The target is a SUI1 domain-containing protein from Euteleosteomorpha.

Target sequence: MQECHQFVFPGQEPLTKKGHLDPIDISVASRGSNKKVTLIKNLELYGLDPTVVSTALQRRVQASAVLQPLPGAKDRVIVQVQGNQIHHVGNLLLDHYKVPRKFIQGLEKAQKGGKKK

Starting nanobody, numbered sequentially along the chain: QVQLVESGGGLVQAGGSLRLACIASGRIFSTRNMAWFRQAPGKEREFVAAIVRFNGNTYYGESVKGRFTISRDNAKNTVYLQMNRLKPEDTAVYFCAAGYLIKPLENIEDKVDFWGQGTQVTVSS

The two are predicted to dock like this:
Amino acid sequence: MQECHQFVFPGQEPLTKKGHLDPIDISVASRGSNKKVTLIKNLELYGLDPTVVSTALQRRVQASAVLQPLPGAKDRVIVQVQGNQIHHVGNLLLDHYKVPRKFIQGLEKAQKGGKKK
Amino acid sequence: QVQLVESGGGLVQAGGSLRLACIASGRIFSTRNMAWFRQAPGKEREFVAAIVRFNGNTYYGESVKGRFTISRDNAKNTVYLQMNRLKPEDTAVYFCAAGYLIKPLENIEDKVDFWGQGTQVTVSS
């Protein structure tokens, strides 16, 4: 049995899963042997406009960003950014939009990018 | 620096209605979600209602759901709170708020970018 602890988002959902609000999800996917993209989803559940966030990210990282449909979700999107941008996405969400860290998933997957000497 | 201006508060009898308005600067209105909060004497500030800018979705605190309606007028850069069937426990200072987040998340008040100065609503029994 599902418990409804949250209001409907984006206006179509009558119930929430087990009283859980899905976090903003940040992940990195490969688009070829050396090409990576950063994927951000669930922004709408927090009232964040994916178009506005995409634009802010492009300005911060100077990399292309596009919106793609979120599979299985009507009227929701994934923000796709060129490169491994987890660190910059995290800083934008935490510092500018002030999203509490517990509602962001995937920050621990930031590239450990210390150069090997 | 005042970027949100509330109006429409006052004294009303229980069971009555009031409509609050909040005028925002165009820059704030076009980029932030809008919300109403309230604070009764001796209580913490509580979330009342929010409206999401990009899709128009609305959210309500449990104590006001079904009685209050939030709406926006893009031509006037104004958000409204229609308050019906008012009760004495609705007595509070009502604040307009603007920010990127709209959920009643932990410490949501710290995530509000702009607060209005507040308008008093008093509901007499």
């Amino acid at each position: 049995m599902q418990e409804c602890h949250q209001f409907v988002f984006p206006g179509q959902e009558p119930l929430t899963k087990k009283g859980h609000l899905d976090p903003i999800d940040i992940s990195v996917a490969s688009r070829g042997s050396n090409k990576k993209v950063t994927l951000i989803k669930n922004l709408e559940l927090y009232g964040l406009d994916p178009t506005v966030v995409s634009t802010a990210l492009q300005r911060r990282v100077q990399a292309s960003a596009v919106l793609q449909p979120l599979p299985g979700a009507k009227d929701r999107v994934i923000v796709q950014v060129q490169g491994n941008q987890i660190h910059h996405v995290g800083n934008l969400l935490l510092d500018h939009y002030k999203v509490p860290r517990k509602f962001i998933q995937g920050l621990e997957k930031a590239q450990k990018g210390g150069k090997k000497k | 620096q005042v970027q949100l201006v509330e109006s429409g508060g006052g004294l009303v009898q229980a069971g009555g209605s009031l409509r609050l308005a909040c005028i925002a600067s165009g820059r704030i209105f076009s980029t932030r979600n809008m919300a109403w909060f309230r604070q009764a004497p001796g209580k913490e500030r509580e979330f009342v209602a929010a409206i999401v800018r990009f899709n128009g979705n609305t959210y309500y605190g449990e104590s006001v759901k079904g009685r209050f309606t939030i709406s926006r007028d893009n031509a006037k850069n104004t958000v409204y709170l229609q308050m019906n069937r008012l009760k004495p426990e609705d007595t509070a200072v009502y604040f307009c708020a603007a920010g990127y987040l709209i959920k009643p998340l932990e410490n949501i008040e710290d995530k509000v970018d702009f607060w209005g100065q507040g308008t008093q609503v008093t509901v007499s029994s």

All structures and binding outcomes described here are computational predictions, not measurements.

In the predictions, Leu101→Ser appears to compromise binding severely. Leu101, in the binder's CDR3 loop, rests against target Tyr46, Leu48 and Val99, whereas the mutant cannot be placed reliably on the target. Serine is probably too small and polar for this hydrophobic patch.

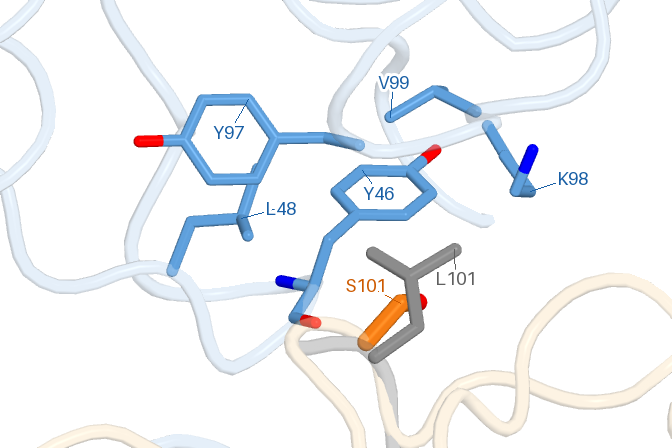
Leu101→Ser overlaid on the earlier pose near target Tyr46, Leu48 and Val99, with the old side chain gray, the new one orange and target residues blue. The close-ups each come from a single predicted structure, whose polar contacts are dashed; a bond that most other predictions lack is treated as absent in the text.

Once Tyr100→Asn is introduced in CDR3, the modelled interaction weakens sharply. The tyrosine lies against target His96 and Tyr97, both in a helix, and no dependable pose emerges without it. Asparagine presumably cannot replace the ring's broad packing surface.

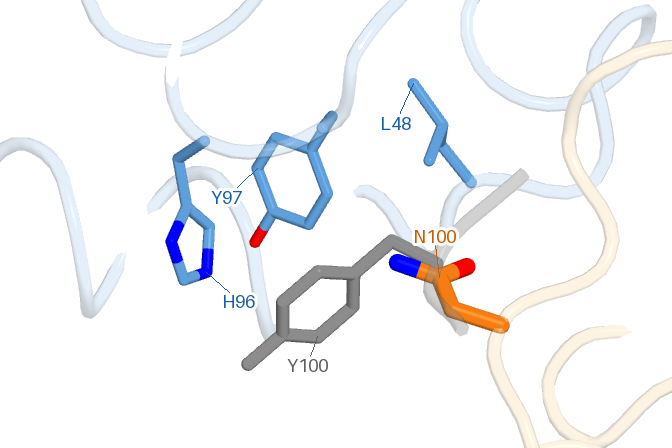
Tyr100→Asn beside target Leu48, His96 and Tyr97.

If Asn57→Ser + Lys103→Pro is made, predicted binding is much better. In CDR2, Ser57 gives up the contact that Asn57 makes with target Pro10. In CDR3, Lys103 meets target Leu21, Leu45 and Tyr46 and hydrogen-bonds to the Leu45 backbone, while Pro103 only grazes target Phe9. The binder shifts, however, and its Ile102 gains a backbone-to-backbone hydrogen bond with target Tyr46. Proline may hold the loop in a shape suited to that bond, although neither substitution is tested alone. This mutant becomes the current lead.

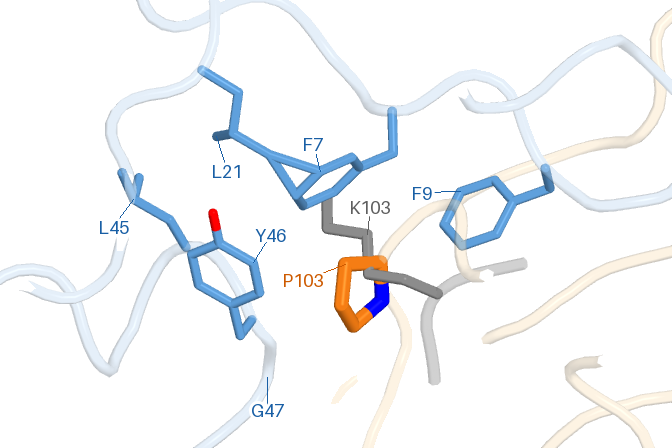
Lys103→Pro with target Phe9, Leu21, Leu45 and Tyr46.

One would expect the Lys111→Asn mutant to bind more tightly than the current lead. Lys111 in CDR3 by now only brushes target Lys98, and Asn111 lightly touches target Lys98 and Pro100. The pose adjusts, bringing binder Glu106 into closer packing with target Lys102. Removing a positive charge near target Lys98 may relieve repulsion. The substitution is carried forward with the previous two.

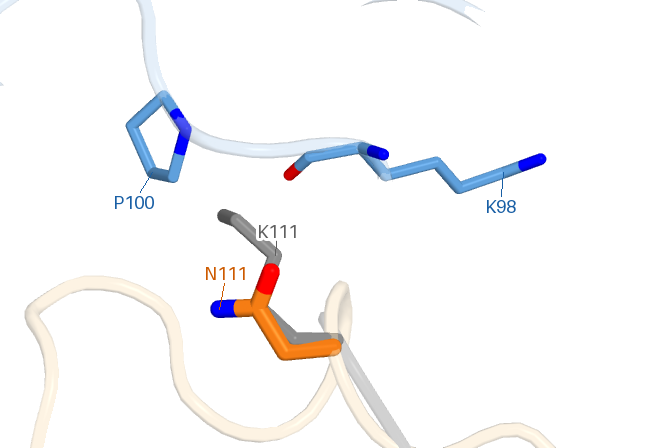
Lys111→Asn near target Lys98 and Pro100, with the old binder overlaid on the new pose.

Computed binding strength for Leu101→Tyr seems far lower than for the current lead. Tyrosine keeps the leucine's contacts with target Leu48 and Val99 and adds target Tyr46 and Pro100. The binder moves, and its Pro104 reaches target Leu21 and Phe103, but its Leu105 leaves Phe103 and its Glu106 loses both packing and a salt bridge with target Lys102. The larger ring appears to gain local contact at the expense of the rest of CDR3.

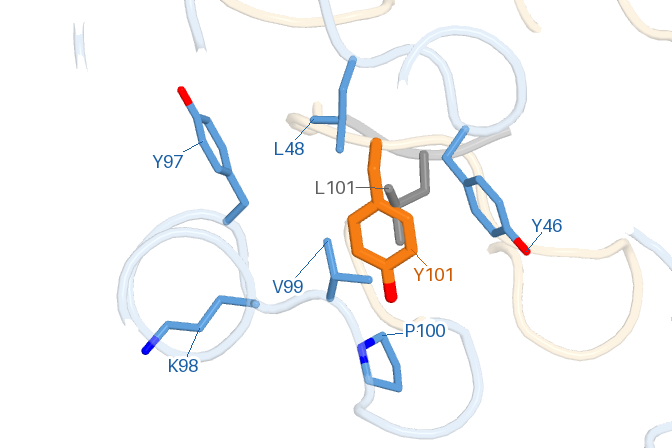
Leu101→Tyr among target Tyr46, Leu48, Val99 and Pro100.

As modelled, Phe54→Ile + Leu101→Phe appears to impair binding greatly. Phe54 in CDR2 spans target Glu44, Gly47, Leu48, Asp49 and Pro50, and binder Leu101 sits against target Leu48 and Val99. The mutant has no credible pose. Losing the ring at one site, adding bulk at the other, or both could be responsible.

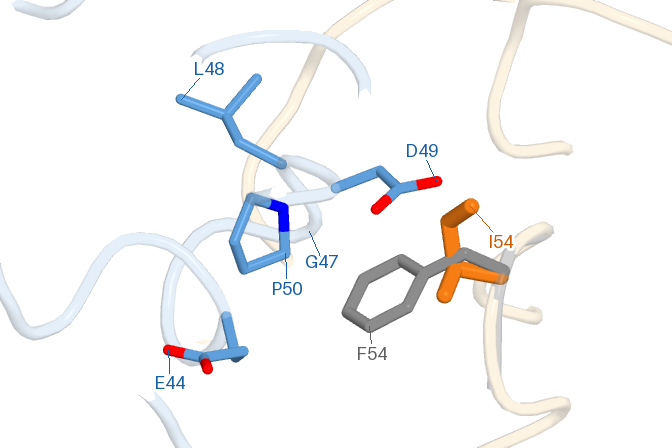
Phe54→Ile overlaid on the earlier pose, with target Glu44 and Gly47 through Pro50.

With Asn55→Val + Thr58→Gln in place, the predicted interaction weakens markedly. Neither original CDR2 residue touches the target consistently, yet the mutant's placement becomes uncertain. The contacts do not explain this loss.

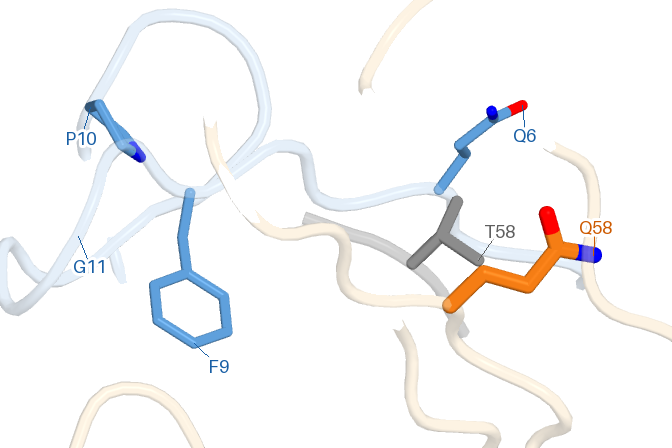
Thr58→Gln with target Gln6, Phe9, Pro10 and Gly11.

If Asn55→Met + Tyr59→Ile is made, binding is expected to be much poorer. Both CDR2 positions acquire contacts they previously lacked, Met55 with target Phe9 and Ile59 with target Phe7. In the altered pose, packing is lost between binder Val52 and target Gly47, binder Leu105 and target Phe103, and binder Glu106 and target Lys102. The new hydrophobic contacts may draw the binder out of a better arrangement.

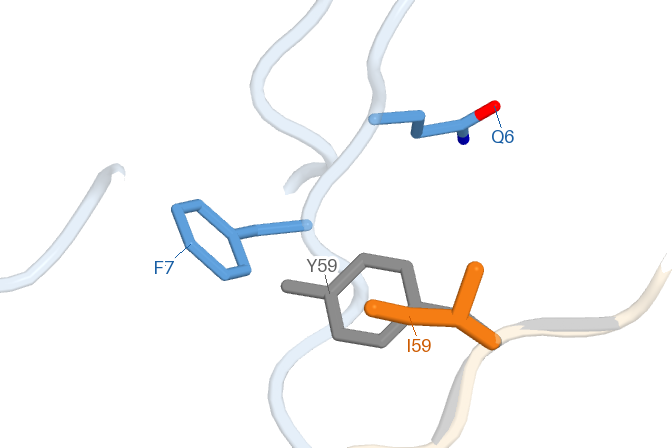
Tyr59→Ile near target Gln6 and Phe7, with the old binder overlaid on the new pose.

One would expect Tyr59→Phe + Ile102→Asn to bind far more weakly than the current lead. Binder Tyr59 has no stable target contact, while Ile102 supplies the backbone hydrogen bond to target Tyr46. No reliable complex is predicted for the mutant. Asparagine retains the same backbone groups, so any effect on that bond would be indirect, and the two substitutions cannot be separated.

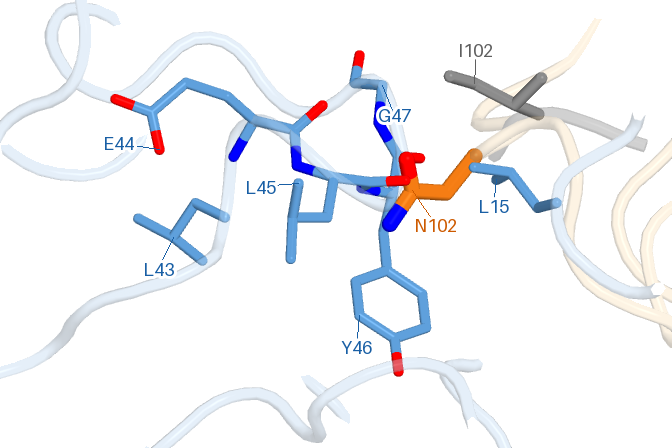
Ile102→Asn overlaid on the earlier pose, near target Leu15, Leu45 and Tyr46.

Predicted binding strength for Val52→Ile + Phe54→Val falls far below that of the current lead. Val52 in CDR2 touches target Gly47, which is also part of the surface covered by binder Phe54, and the mutant finds no well-defined pose. This second loss involving Phe54 suggests that its ring matters, although another substitution accompanies it each time.

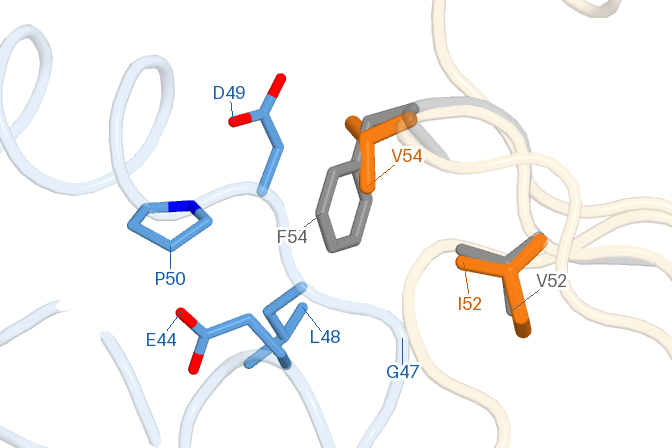
Val52→Ile + Phe54→Val overlaid on the earlier pose, with target Glu44 and Gly47 through Pro50.

According to the calculation, Leu101→Gln appears to undermine binding badly. The binder shifts, and the leucine's packing against target Leu48 and Val99 gives way to glancing contacts with target Tyr46 and Tyr97 through Pro100. Glutamine is close to leucine in size but polar, which suggests that the site needs hydrophobic character as well as fit.

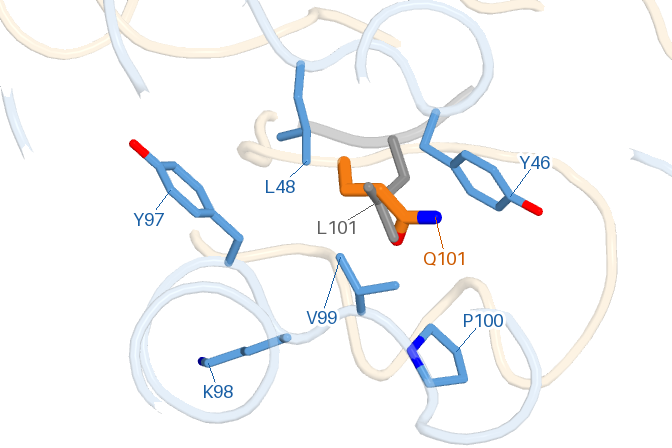
Leu101→Gln with target Tyr46, Leu48 and Tyr97 through Pro100.

Once Ile102→Lys is introduced, the computed interaction weakens drastically. Binder Ile102 engages target Tyr46 through its backbone, yet changing only the side chain leaves no trustworthy pose. Its branched, hydrophobic side chain may support the loop shape needed for the hydrogen bond, a role that lysine, like asparagine, would fill poorly.

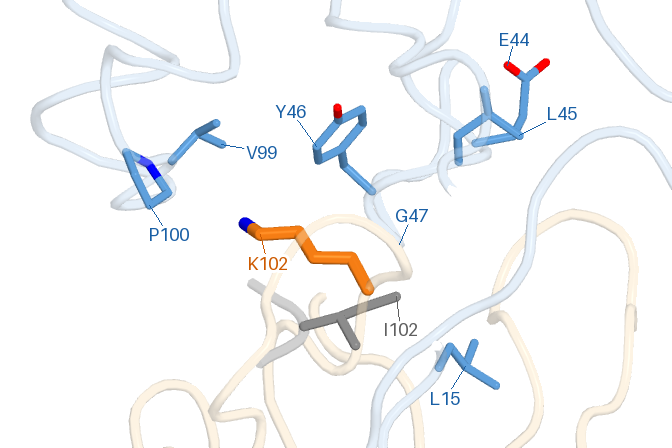
Ile102→Lys near target Leu15, Glu44, Leu45 and Tyr46.

If Tyr100→Asp + Asn111→Arg is made, predicted binding is far poorer. In the current lead, Tyr100 lies against target His96 and Tyr97 and hydrogen-bonds to His96, while Asn111 skims target Lys98 and Pro100. The mutant cannot be positioned with confidence. It removes the ring and restores a positive charge near target Lys98, and either could contribute.

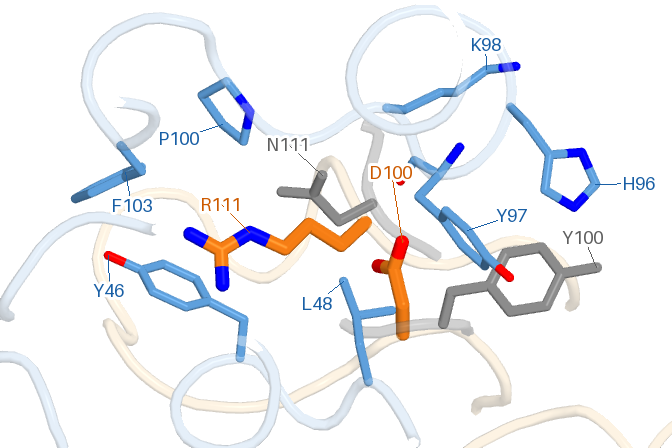
Tyr100→Asp + Asn111→Arg overlaid on the earlier pose, with target His96, Tyr97, Lys98 and Pro100.

The single Asn55→Val mutant is expected to bind much more weakly than the current lead. It has no dependable pose, so this substitution can account for the earlier loss without Thr58→Gln. Binder Asn55 makes no persistent target contact, and the cause may lie within CDR2, since asparagine adopts turn conformations that valine tolerates poorly.

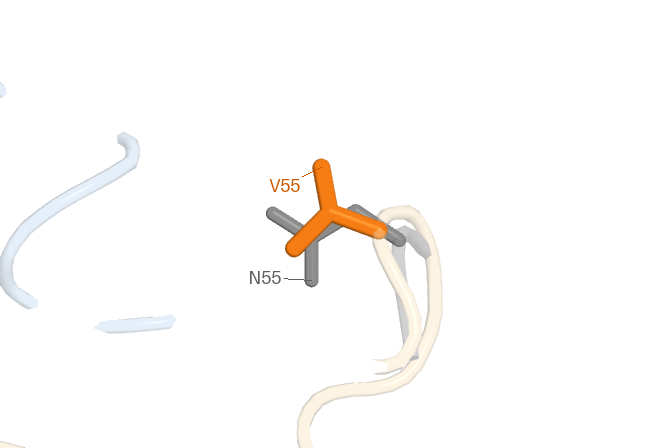
Asn55→Val overlaid on the earlier pose, with no target residue close enough to draw.

Modelled binding strength for Leu101→Phe + Pro104→Lys seems much lower than for the current lead. Phe101 trades target Leu48 and Val99 for Phe9, Tyr46 and Pro100, and Lys104 reaches target Val8 where the proline has no stable contact. The repositioned binder gains a salt bridge from its Asp113 to target Lys98. It also loses the Ile102 backbone hydrogen bond, along with the packing of Leu105 and Glu106 against target Phe103 and Lys102, respectively. Either the added bulk or the loss of proline's rigidity could displace CDR3.

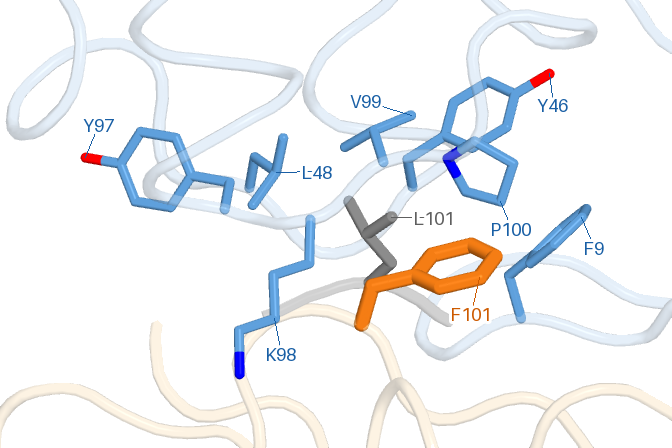
Leu101→Phe with target Phe9, Tyr46, Leu48, Val99 and Pro100.

In the predictions, Gly56→Ile appears to reduce binding sharply. The pose changes, but neither residue at this CDR2 position holds a contact with the target, so contacts offer no explanation. A bulky, branched side chain may distort the loop.

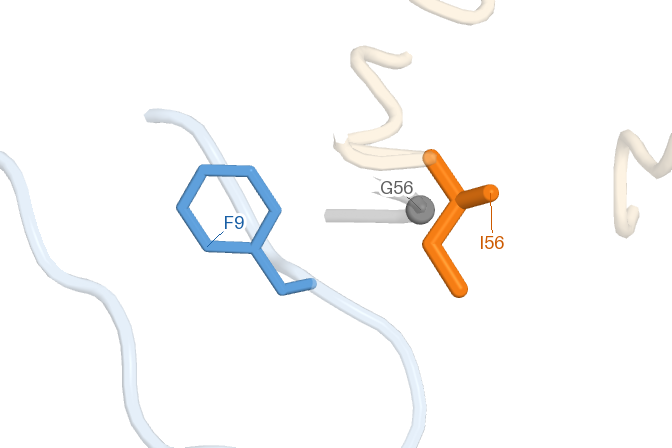
Gly56→Ile near target Phe9.

Once Tyr100→Ser + Asp110→Gln is introduced, the predicted interaction weakens greatly. Binder Tyr100 engages target His96 and Tyr97, whereas Asp110 in CDR3 only grazes target Lys98, and the mutant yields no convincing pose. The result fits a need for the ring, though removing a negative charge near Lys98 may also matter.

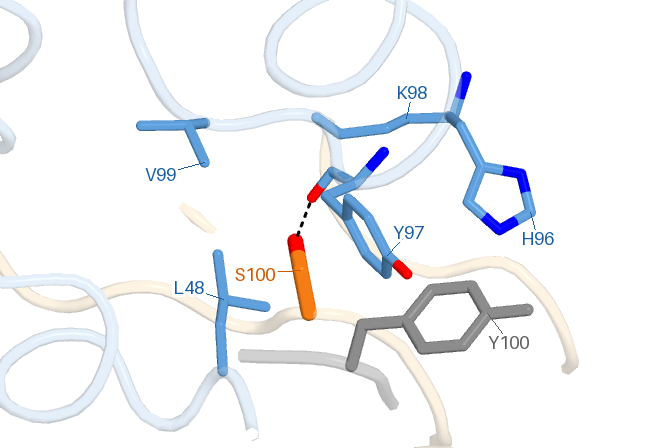
Tyr100→Ser beside target His96, Tyr97 and Lys98.

If Gly56→Ser is made, binding is predicted to be comparable to that of the current lead. The pose shifts, and serine, like glycine, forms no lasting target contact. Set against the isoleucine result, this suggests that the position tolerates a small side chain. The substitution is not carried forward.

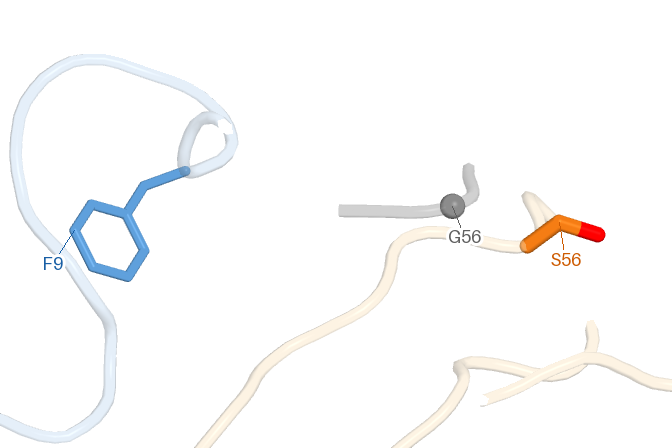
Gly56→Ser near target Phe9.

The best design overall carries Asn57→Ser + Lys103→Pro + Lys111→Asn. It is predicted to bind much better than the starting nanobody, and its interface is modelled with moderate confidence.

Final sequence: QVQLVESGGGLVQAGGSLRLACIASGRIFSTRNMAWFRQAPGKEREFVAAIVRFNGSTYYGESVKGRFTISRDNAKNTVYLQMNRLKPEDTAVYFCAAGYLIPPLENIEDNVDFWGQGTQVTVSS

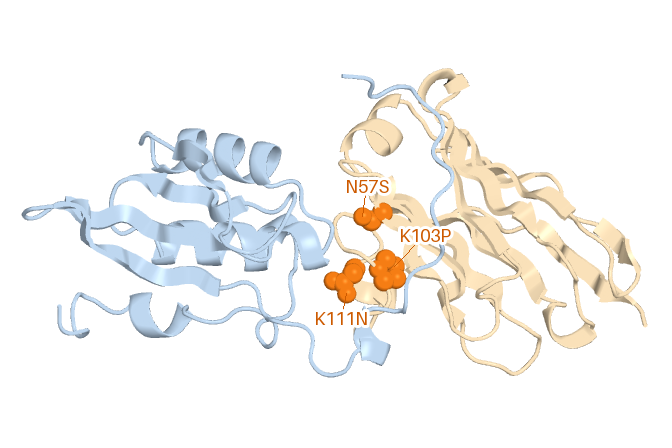
The final complex, with the target pale blue, the binder pale orange and the side chains that differ from the start as orange spheres.

The predictions favor a binder that engages two stretches of this target, Glu44 to Pro50 and His96 to Phe103. On the first, binder Asn33 in CDR1 hydrogen-bonds to the backbone of target Gly47, Val52 packs against that glycine, Arg53 pairs with target Asp49, and Phe54 provides a broad aromatic surface. None of these four is varied alone. In CDR3, the favored arrangement has an aromatic Tyr100 against target His96 and Tyr97, and a medium-sized aliphatic Leu101 against target Leu48 and Val99. It also keeps a hydrophobic Ile102 whose backbone bonds to target Tyr46, a nonpolar Leu105 against target Tyr46 and Phe103, and an acidic Glu106 opposite target Lys102. Around this core, the predictions prefer binder Pro103 together with Ser57, and a neutral asparagine over lysine at 111.

They disfavor polar or aromatic replacements for binder Leu101, small polar residues at 100, lysine at 102, and branched side chains at 55 and 56, even though those two positions make no steady contact in the best design. Added contacts are not predicted to help when they come at the cost of the packing made by binder Leu105 and Glu106.